User: What is the target, and where does the binder sit?

Expert: It is a peptidase C39-like domain-containing protein, possibly just one domain of it. The binder, a nanobody, is modelled against a helical stretch with exposed aromatic side chains and the loop that follows.

User: Here are the sequences, each numbered sequentially rather than by an antibody scheme.

Target: MSRWKPYNPNPRASNVGDCTVRAISKALNQDWETTYAGLSFMGFSLSDMPSANHVWSAYLRRKGFRRHLVDDHNQDIYTVRDFCEDNPKGTYILAIDGHVVCVQDGYYWDSWDSGNEIPIYYWER

Starting nanobody: EVQLVESGGGLVQPGGSLRLSCAASGRTDSVHLYGWFRQAPGKGRELVASIFRSSDITYYPDSVEGRFTISRDNAKRMVYLQMNSLRAEDTAVYYCAARIIFSPRSFENYWGQGTQVTVSS

Here is the predicted structure of the unmutated complex.
Amino acid sequence: MSRWKPYNPNPRASNVGDCTVRAISKALNQDWETTYAGLSFMGFSLSDMPSANHVWSAYLRRKGFRRHLVDDHNQDIYTVRDFCEDNPKGTYILAIDGHVVCVQDGYYWDSWDSGNEIPIYYWER
Amino acid sequence: EVQLVESGGGLVQPGGSLRLSCAASGRTDSVHLYGWFRQAPGKGRELVASIFRSSDITYYPDSVEGRFTISRDNAKRMVYLQMNSLRAEDTAVYYCAARIIFSPRSFENYWGQGTQVTVSS
Repeated sequence: MSRWKPYNPNPRASNVGDCTVRAISKALNQDWETTYAGLSFMGFSLSDMPSANHVWSAYLRRKGFRRHLVDDHNQDIYTVRDFCEDNPKGTYILAIDGHVVCVQDGYYWDSWDSGNEIPIYYWER
Repeated sequence: EVQLVESGGGLVQPGGSLRLSCAASGRTDSVHLYGWFRQAPGKGRELVASIFRSSDITYYPDSVEGRFTISRDNAKRMVYLQMNSLRAEDTAVYYCAARIIFSPRSFENYWGQGTQVTVSS
């Protein structure tokens, strides 16, 4: 059974590099514009882009999220799909090299099938 | 490429009000965000209000929410900060700031020289 839920809250669906806005919008159940505004203000405050790791990290901390390393269960390859199988309840934001994806209730919500990507750490509230 | 000049600072009693103004010049049509930052002695600079140039969406941290209001007049190239119910802890130098985004990886923040606000009896 596929654990991918196709999801793109971007109003224009353009190639704008908005994976952090996408994932956080799903995790917080808020529209793309609200997330974009919040990340934009945080970036302004921290003098960096909304997509910079320390910017969206600070945003998540203010929303009550805490960061954890991914437990790979001694696997050579531990994927987003594996994470979903191991975590059938709850809301998580997974950080991958160059990408961010929301996992909610055992499904990953993304604009493309990122299920084979390898998460490094995750945020949980 | 954006010049910002603050005015309206001064001495005010606790519970009082003050309105700061910021005159912007230069490439103001390229500004993404305007904001007000403050810096008290021995502390870091913190954002206390921000507004998009092209929309009315605003931001305030909890410490000033409900007491401070940012606004702008794009035709006059002015940014304002209305500060109400002032407290001693609001004492700081207040800076007007503007952000331009040039590309997905390139931005610049522009700063005014600051205006002192002192809340004291």

Expert: All structures and binding effects here are computed, not measured. Each variant is compared with the baseline, the best design so far. Edited positions are always the nanobody's.

User: What happens with glycine 35 to tyrosine, arginine 99 to leucine and asparagine 109 to aspartate?

Expert: Gly35 grazes the target's Phe44. Arg99 and Asn109 both pack against it, and hydrogen-bond to the target's Asp48 backbone and Ser47, respectively. The predicted effect is strongly negative, with no reliable pose. Crowding or lost hydrogen bonds could be responsible, but the edits cannot be separated.

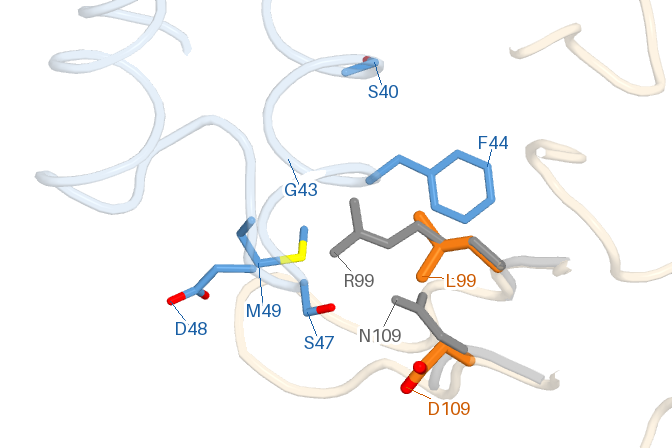
Arginine 99 to leucine and asparagine 109 to aspartate, overlaid on the baseline pose near Phe44, Ser47 and Asp48, with old side chains gray, new ones orange and target residues blue. Dashes in these pictures mark polar contacts in a single prediction; the text counts only contacts that most of the models share.

User: And tyrosine 59 to leucine?

Expert: Tyr59, in CDR2, lies against the target's Phe41 and hydrogen-bonds to its Arg62. The variant ranks far worse and has no dependable placement. Leucine cannot make that bond, which may matter with these neighbors.

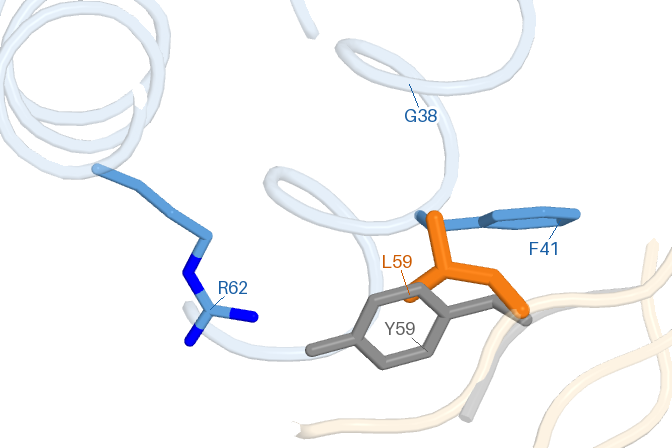
Tyrosine 59 to leucine, near target Phe41 and Arg62.

User: How about leucine 33 to phenylalanine with phenylalanine 52 to leucine?

Expert: Leu33, in CDR1, touches the target's Ser40, Phe41 and Phe44, while Phe52 covers its Tyr36, Ala37, Ser40 and Phe41. The pair is expected to hurt badly, leaving the pose uncertain. Both stay hydrophobic, so shape may be the problem.

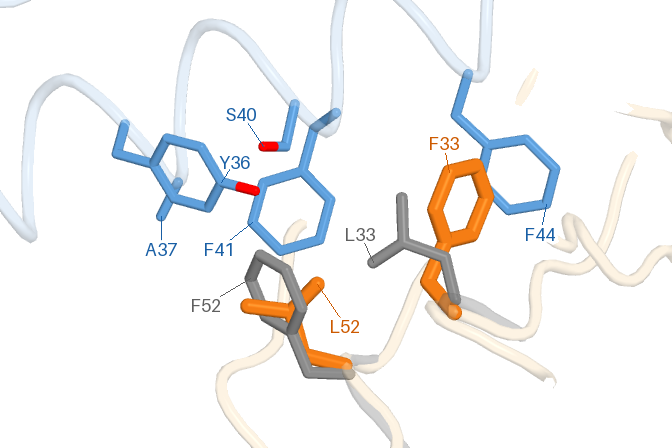
Leucine 33 to phenylalanine and phenylalanine 52 to leucine, overlaid on the baseline pose by target Tyr36, Phe41 and Phe44.

User: What does serine 50 to phenylalanine do?

Expert: Ser50, in CDR2, meets the target's Phe41 and Phe44. This variant is predicted to bind much more weakly, and no convincing pose emerges. The ring may lack room among the current side chains.

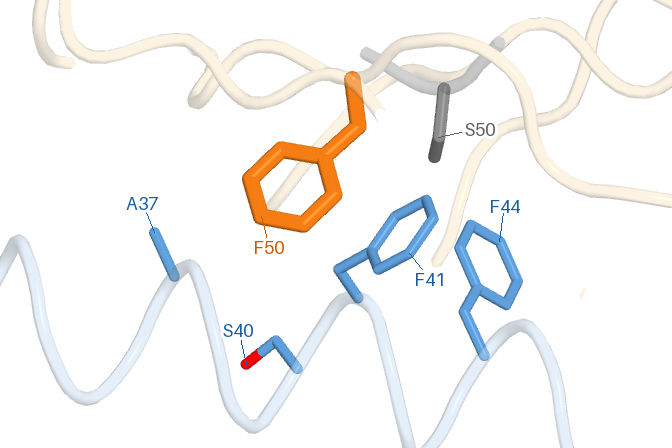
Serine 50 to phenylalanine, beside target Phe41 and Phe44.

User: Tyrosine 34 to aspartate with asparagine 109 to arginine?

Expert: Tyr34 only brushes the target's Phe44; Asn109 packs on it and bonds to Ser47. The variant ranks far worse, without a trustworthy pose. New charges near an aromatic patch could be costly, though neither edit is isolated.

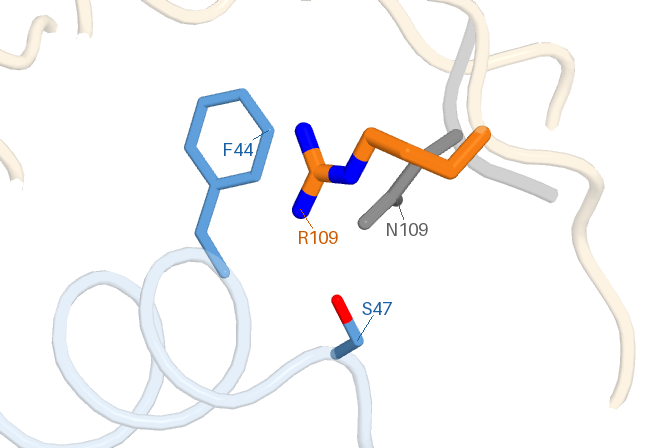
Asparagine 109 to arginine, overlaid on the baseline pose near target Phe44 and Ser47.

User: And isoleucine 101 to tryptophan?

Expert: Ile101, in CDR3, rests on the target's Met49. The predicted effect is sharply negative, and the placement is unresolved. The double ring may be too bulky here.

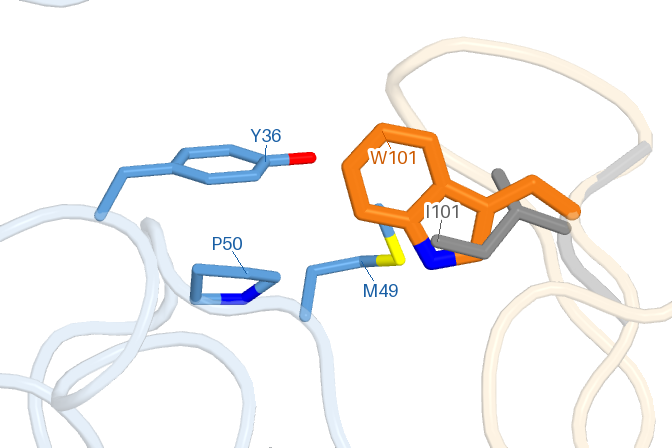
Isoleucine 101 to tryptophan, near target Met49 and Pro50.

User: What about leucine 33 to aspartate with isoleucine 57 to valine?

Expert: Leu33 contacts the target's Ser40, Phe41 and Phe44, and Ile57 also touches Phe41. Binding is predicted to be far weaker, with no credible pose. Burying a carboxylate against aromatic rings is a plausible cause, though the shorter valine may contribute.

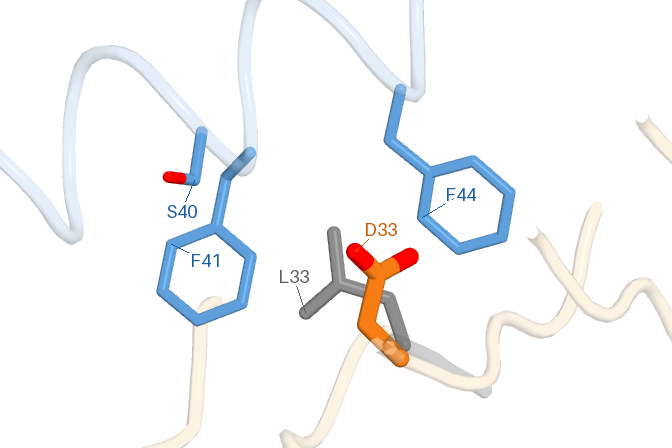
Leucine 33 to aspartate, overlaid on the baseline pose by target Ser40, Phe41 and Phe44.

User: How do leucine 33 to methionine, tyrosine 59 to leucine and phenylalanine 107 to asparagine fare?

Expert: Leu33 and Tyr59 share the target's Phe41, with Tyr59 also bonding to Arg62. Phe107 lies along the target's Ser47, Asp48 and Met49. This variant ranks better and becomes the baseline.

Met33 touches Ser40 and Phe44, Leu59 touches Ala37 and Phe41, and Asn107 keeps only Met49. Phe41 now meets the nanobody's Leu47 and Pro61 instead of its Phe52 and Ile57. That repacking may explain why Leu59 is tolerated here but not alone; no single edit can take the credit.

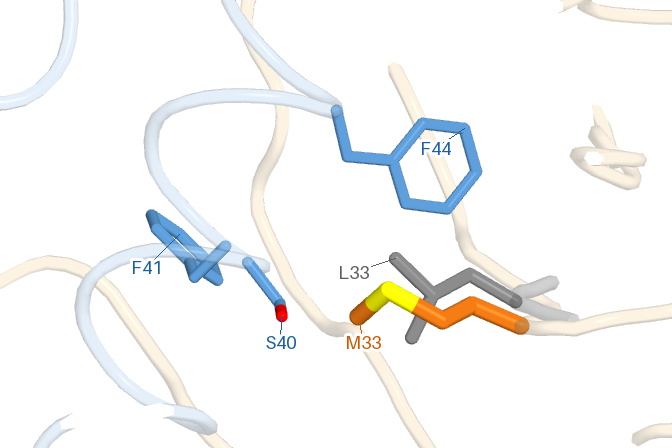
Leucine 33 to methionine, near target Ser40, Phe41 and Phe44.

User: And methionine 33 to leucine, leucine 59 to tyrosine and arginine 99 to methionine?

Expert: Met33 and Leu59 pack along the target's helix, while Arg99 touches its Phe44 and bonds to the Asp48 backbone. The combination is expected to hurt severely, and yields no reliable pose. Methionine cannot replace arginine's hydrogen bond, but the two reversions could also matter.

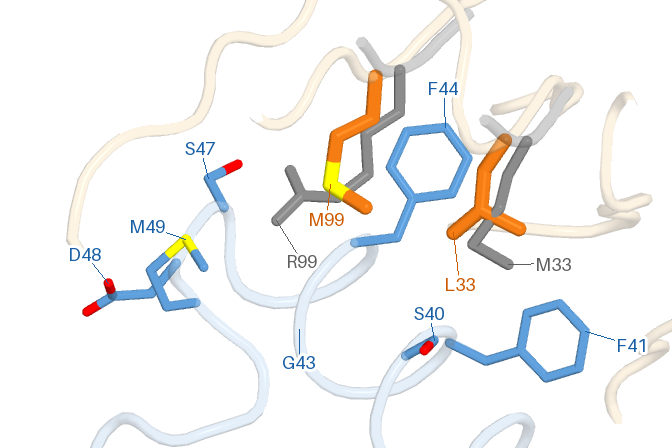
Arginine 99 to methionine and methionine 33 to leucine, near target Phe41, Phe44 and Asp48.

User: What about serine 50 to phenylalanine with asparagine 107 to phenylalanine?

Expert: Ser50 touches the target's Phe41 and Phe44, and Asn107 its Met49. The variant is predicted to bind more tightly, so both edits carry forward.

Phe50 packs against Ser40, Phe41 and Phe44, and Phe107 again spans Ser47 to Met49. The nanobody's Arg99 gains a hydrogen bond to the target's Gly43 backbone, while its Phe37 loses Ser45. Phe50 hurt in the starting design, so Met33 and Leu59 may make room for it.

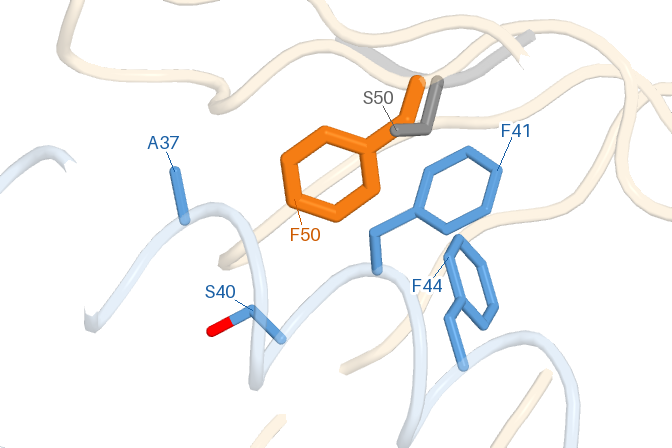
Serine 50 to phenylalanine, among target Ser40, Phe41 and Phe44.

User: Phenylalanine 50 to valine, phenylalanine 52 to tyrosine and phenylalanine 107 to tyrosine?

Expert: Phe50 covers the target's Ser40, Phe41 and Phe44; Phe52 its Tyr36, Ala37 and Ser40; and Phe107 its loop. The predicted effect is heavily negative, with the pose left in doubt. Valine offers less packing surface, and the added hydroxyls may lack partners.

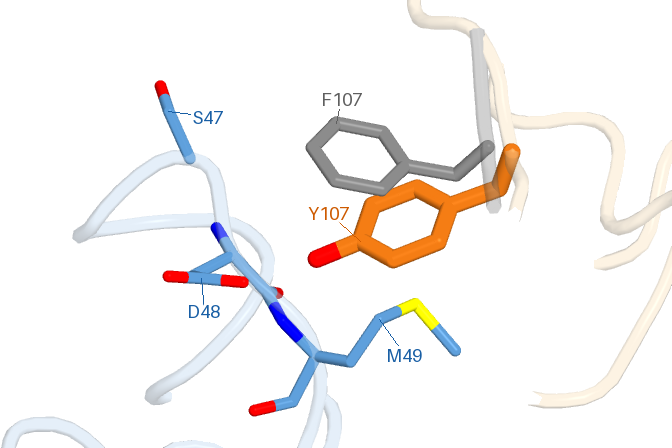
Phenylalanine 107 to tyrosine, overlaid on the baseline pose along target Ser47, Asp48 and Met49.

User: And tyrosine 34 to asparagine with arginine 105 to isoleucine?

Expert: Tyr34 skims the target's Phe44, and Arg105 its Met49. The variant ranks worse. Both replacements remain marginal contacts, but the nanobody's His32 loses its hydrogen bond to the target's Tyr36. The effect may be indirect, through loop shape.

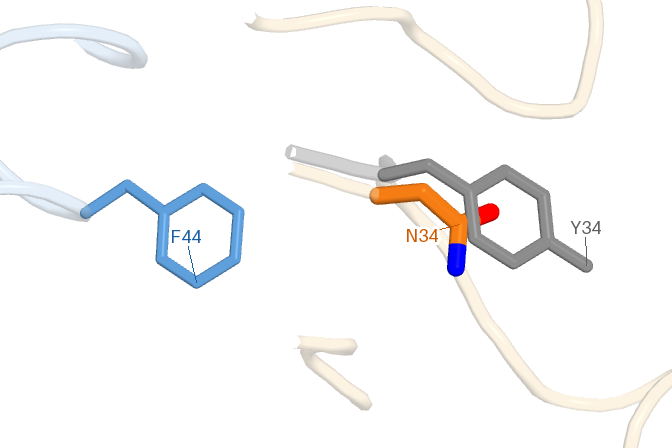
Tyrosine 34 to asparagine, near target Phe44.

User: What does phenylalanine 52 to isoleucine do?

Expert: Phe52 lies on the target's Tyr36, Ala37 and Ser40. The predicted effect is about neutral, and the baseline stays. Ile52 keeps the first two contacts. The nanobody's His32 loses its bond to Tyr36, while its Pro104 reaches the target's Gly17, perhaps compensating.

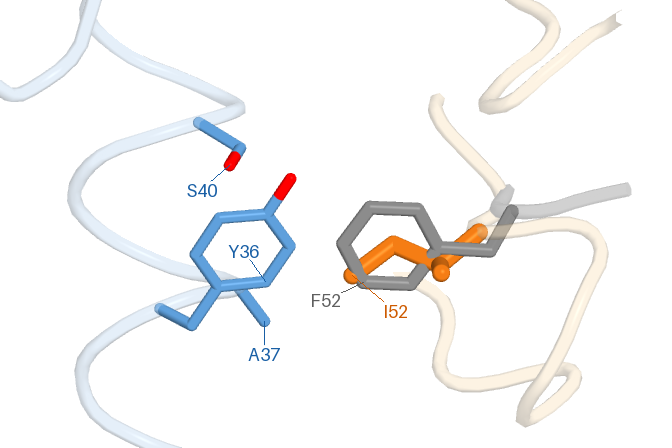
Phenylalanine 52 to isoleucine, by target Tyr36, Ala37 and Ser40.

User: How about isoleucine 101 to tyrosine?

Expert: Ile101 packs against the target's Met49. This edit is expected to help and joins the baseline. Tyr101 keeps Met49 and adds the target's Pro50. Aromatic rings pack well on proline, and one ring may fit where tryptophan's two did not, although the surrounding design has also changed.

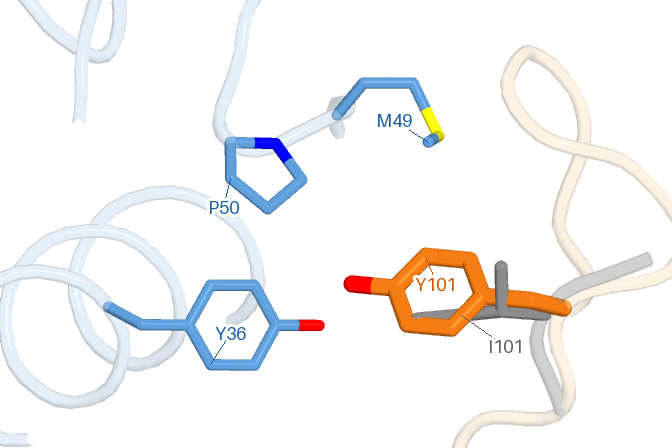
Isoleucine 101 to tyrosine, beside target Met49 and Pro50.

User: And phenylalanine 50 to serine?

Expert: Phe50 contacts the target's Ser40, Phe41 and Phe44. The variant is predicted to bind far more weakly. Ser50 retains only Phe41, and new contacts from the nanobody's His32 to Tyr36 and Met33 to Ser40 do not make up for it. This lone edit suggests that the ring fills an important space in the repacked interface.

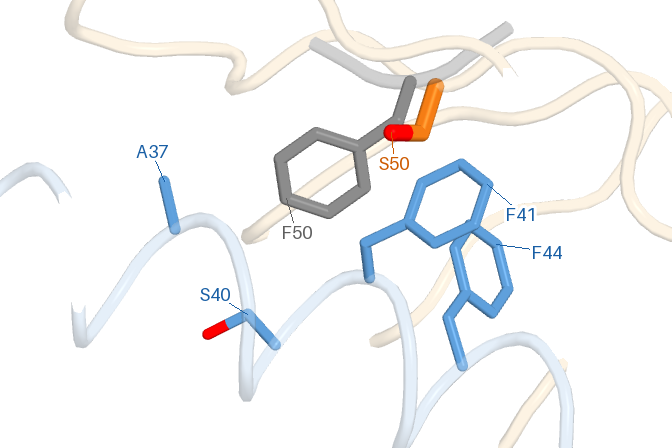
Phenylalanine 50 to serine, near target Ser40, Phe41 and Phe44.

User: Which design is best overall?

Expert: It carries leucine 33 to methionine, serine 50 to phenylalanine, tyrosine 59 to leucine and isoleucine 101 to tyrosine. It ranks far better than the start, with a confidently predicted interface.

Its sequence is: EVQLVESGGGLVQPGGSLRLSCAASGRTDSVHMYGWFRQAPGKGRELVAFIFRSSDITLYPDSVEGRFTISRDNAKRMVYLQMNSLRAEDTAVYYCAARIYFSPRSFENYWGQGTQVTVSS

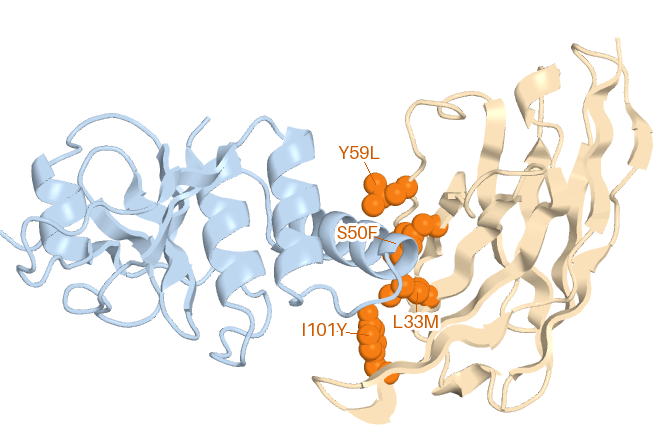
The final complex, with the target pale blue, the nanobody pale orange and side chains that differ from the start as orange spheres.

User: So what does this target want from a binder?

Expert: The predictions favor hydrophobic packing around the target's Phe41 and Phe44. On the nanobody, that means Phe50 together with flexible Met33 and aliphatic Leu59, supported by framework Phe37, Leu47 and Pro61. Position 52 accepts phenylalanine or isoleucine against the target's Tyr36 and Ala37, while Tyr101 and Phe107 cover its loop around Met49.

They also favor keeping Arg99, which bonds to the target's Gly43 and Asp48 backbone, along with Asn109 and His32's bond to Tyr36, though none is tested alone. They argue against new charges beside the aromatic patch, tryptophan at 101, and shrinking Phe50 once its neighbors accommodate it. Phe50 and Leu59 each rank far worse alone in the starting design, so these positions are best chosen together.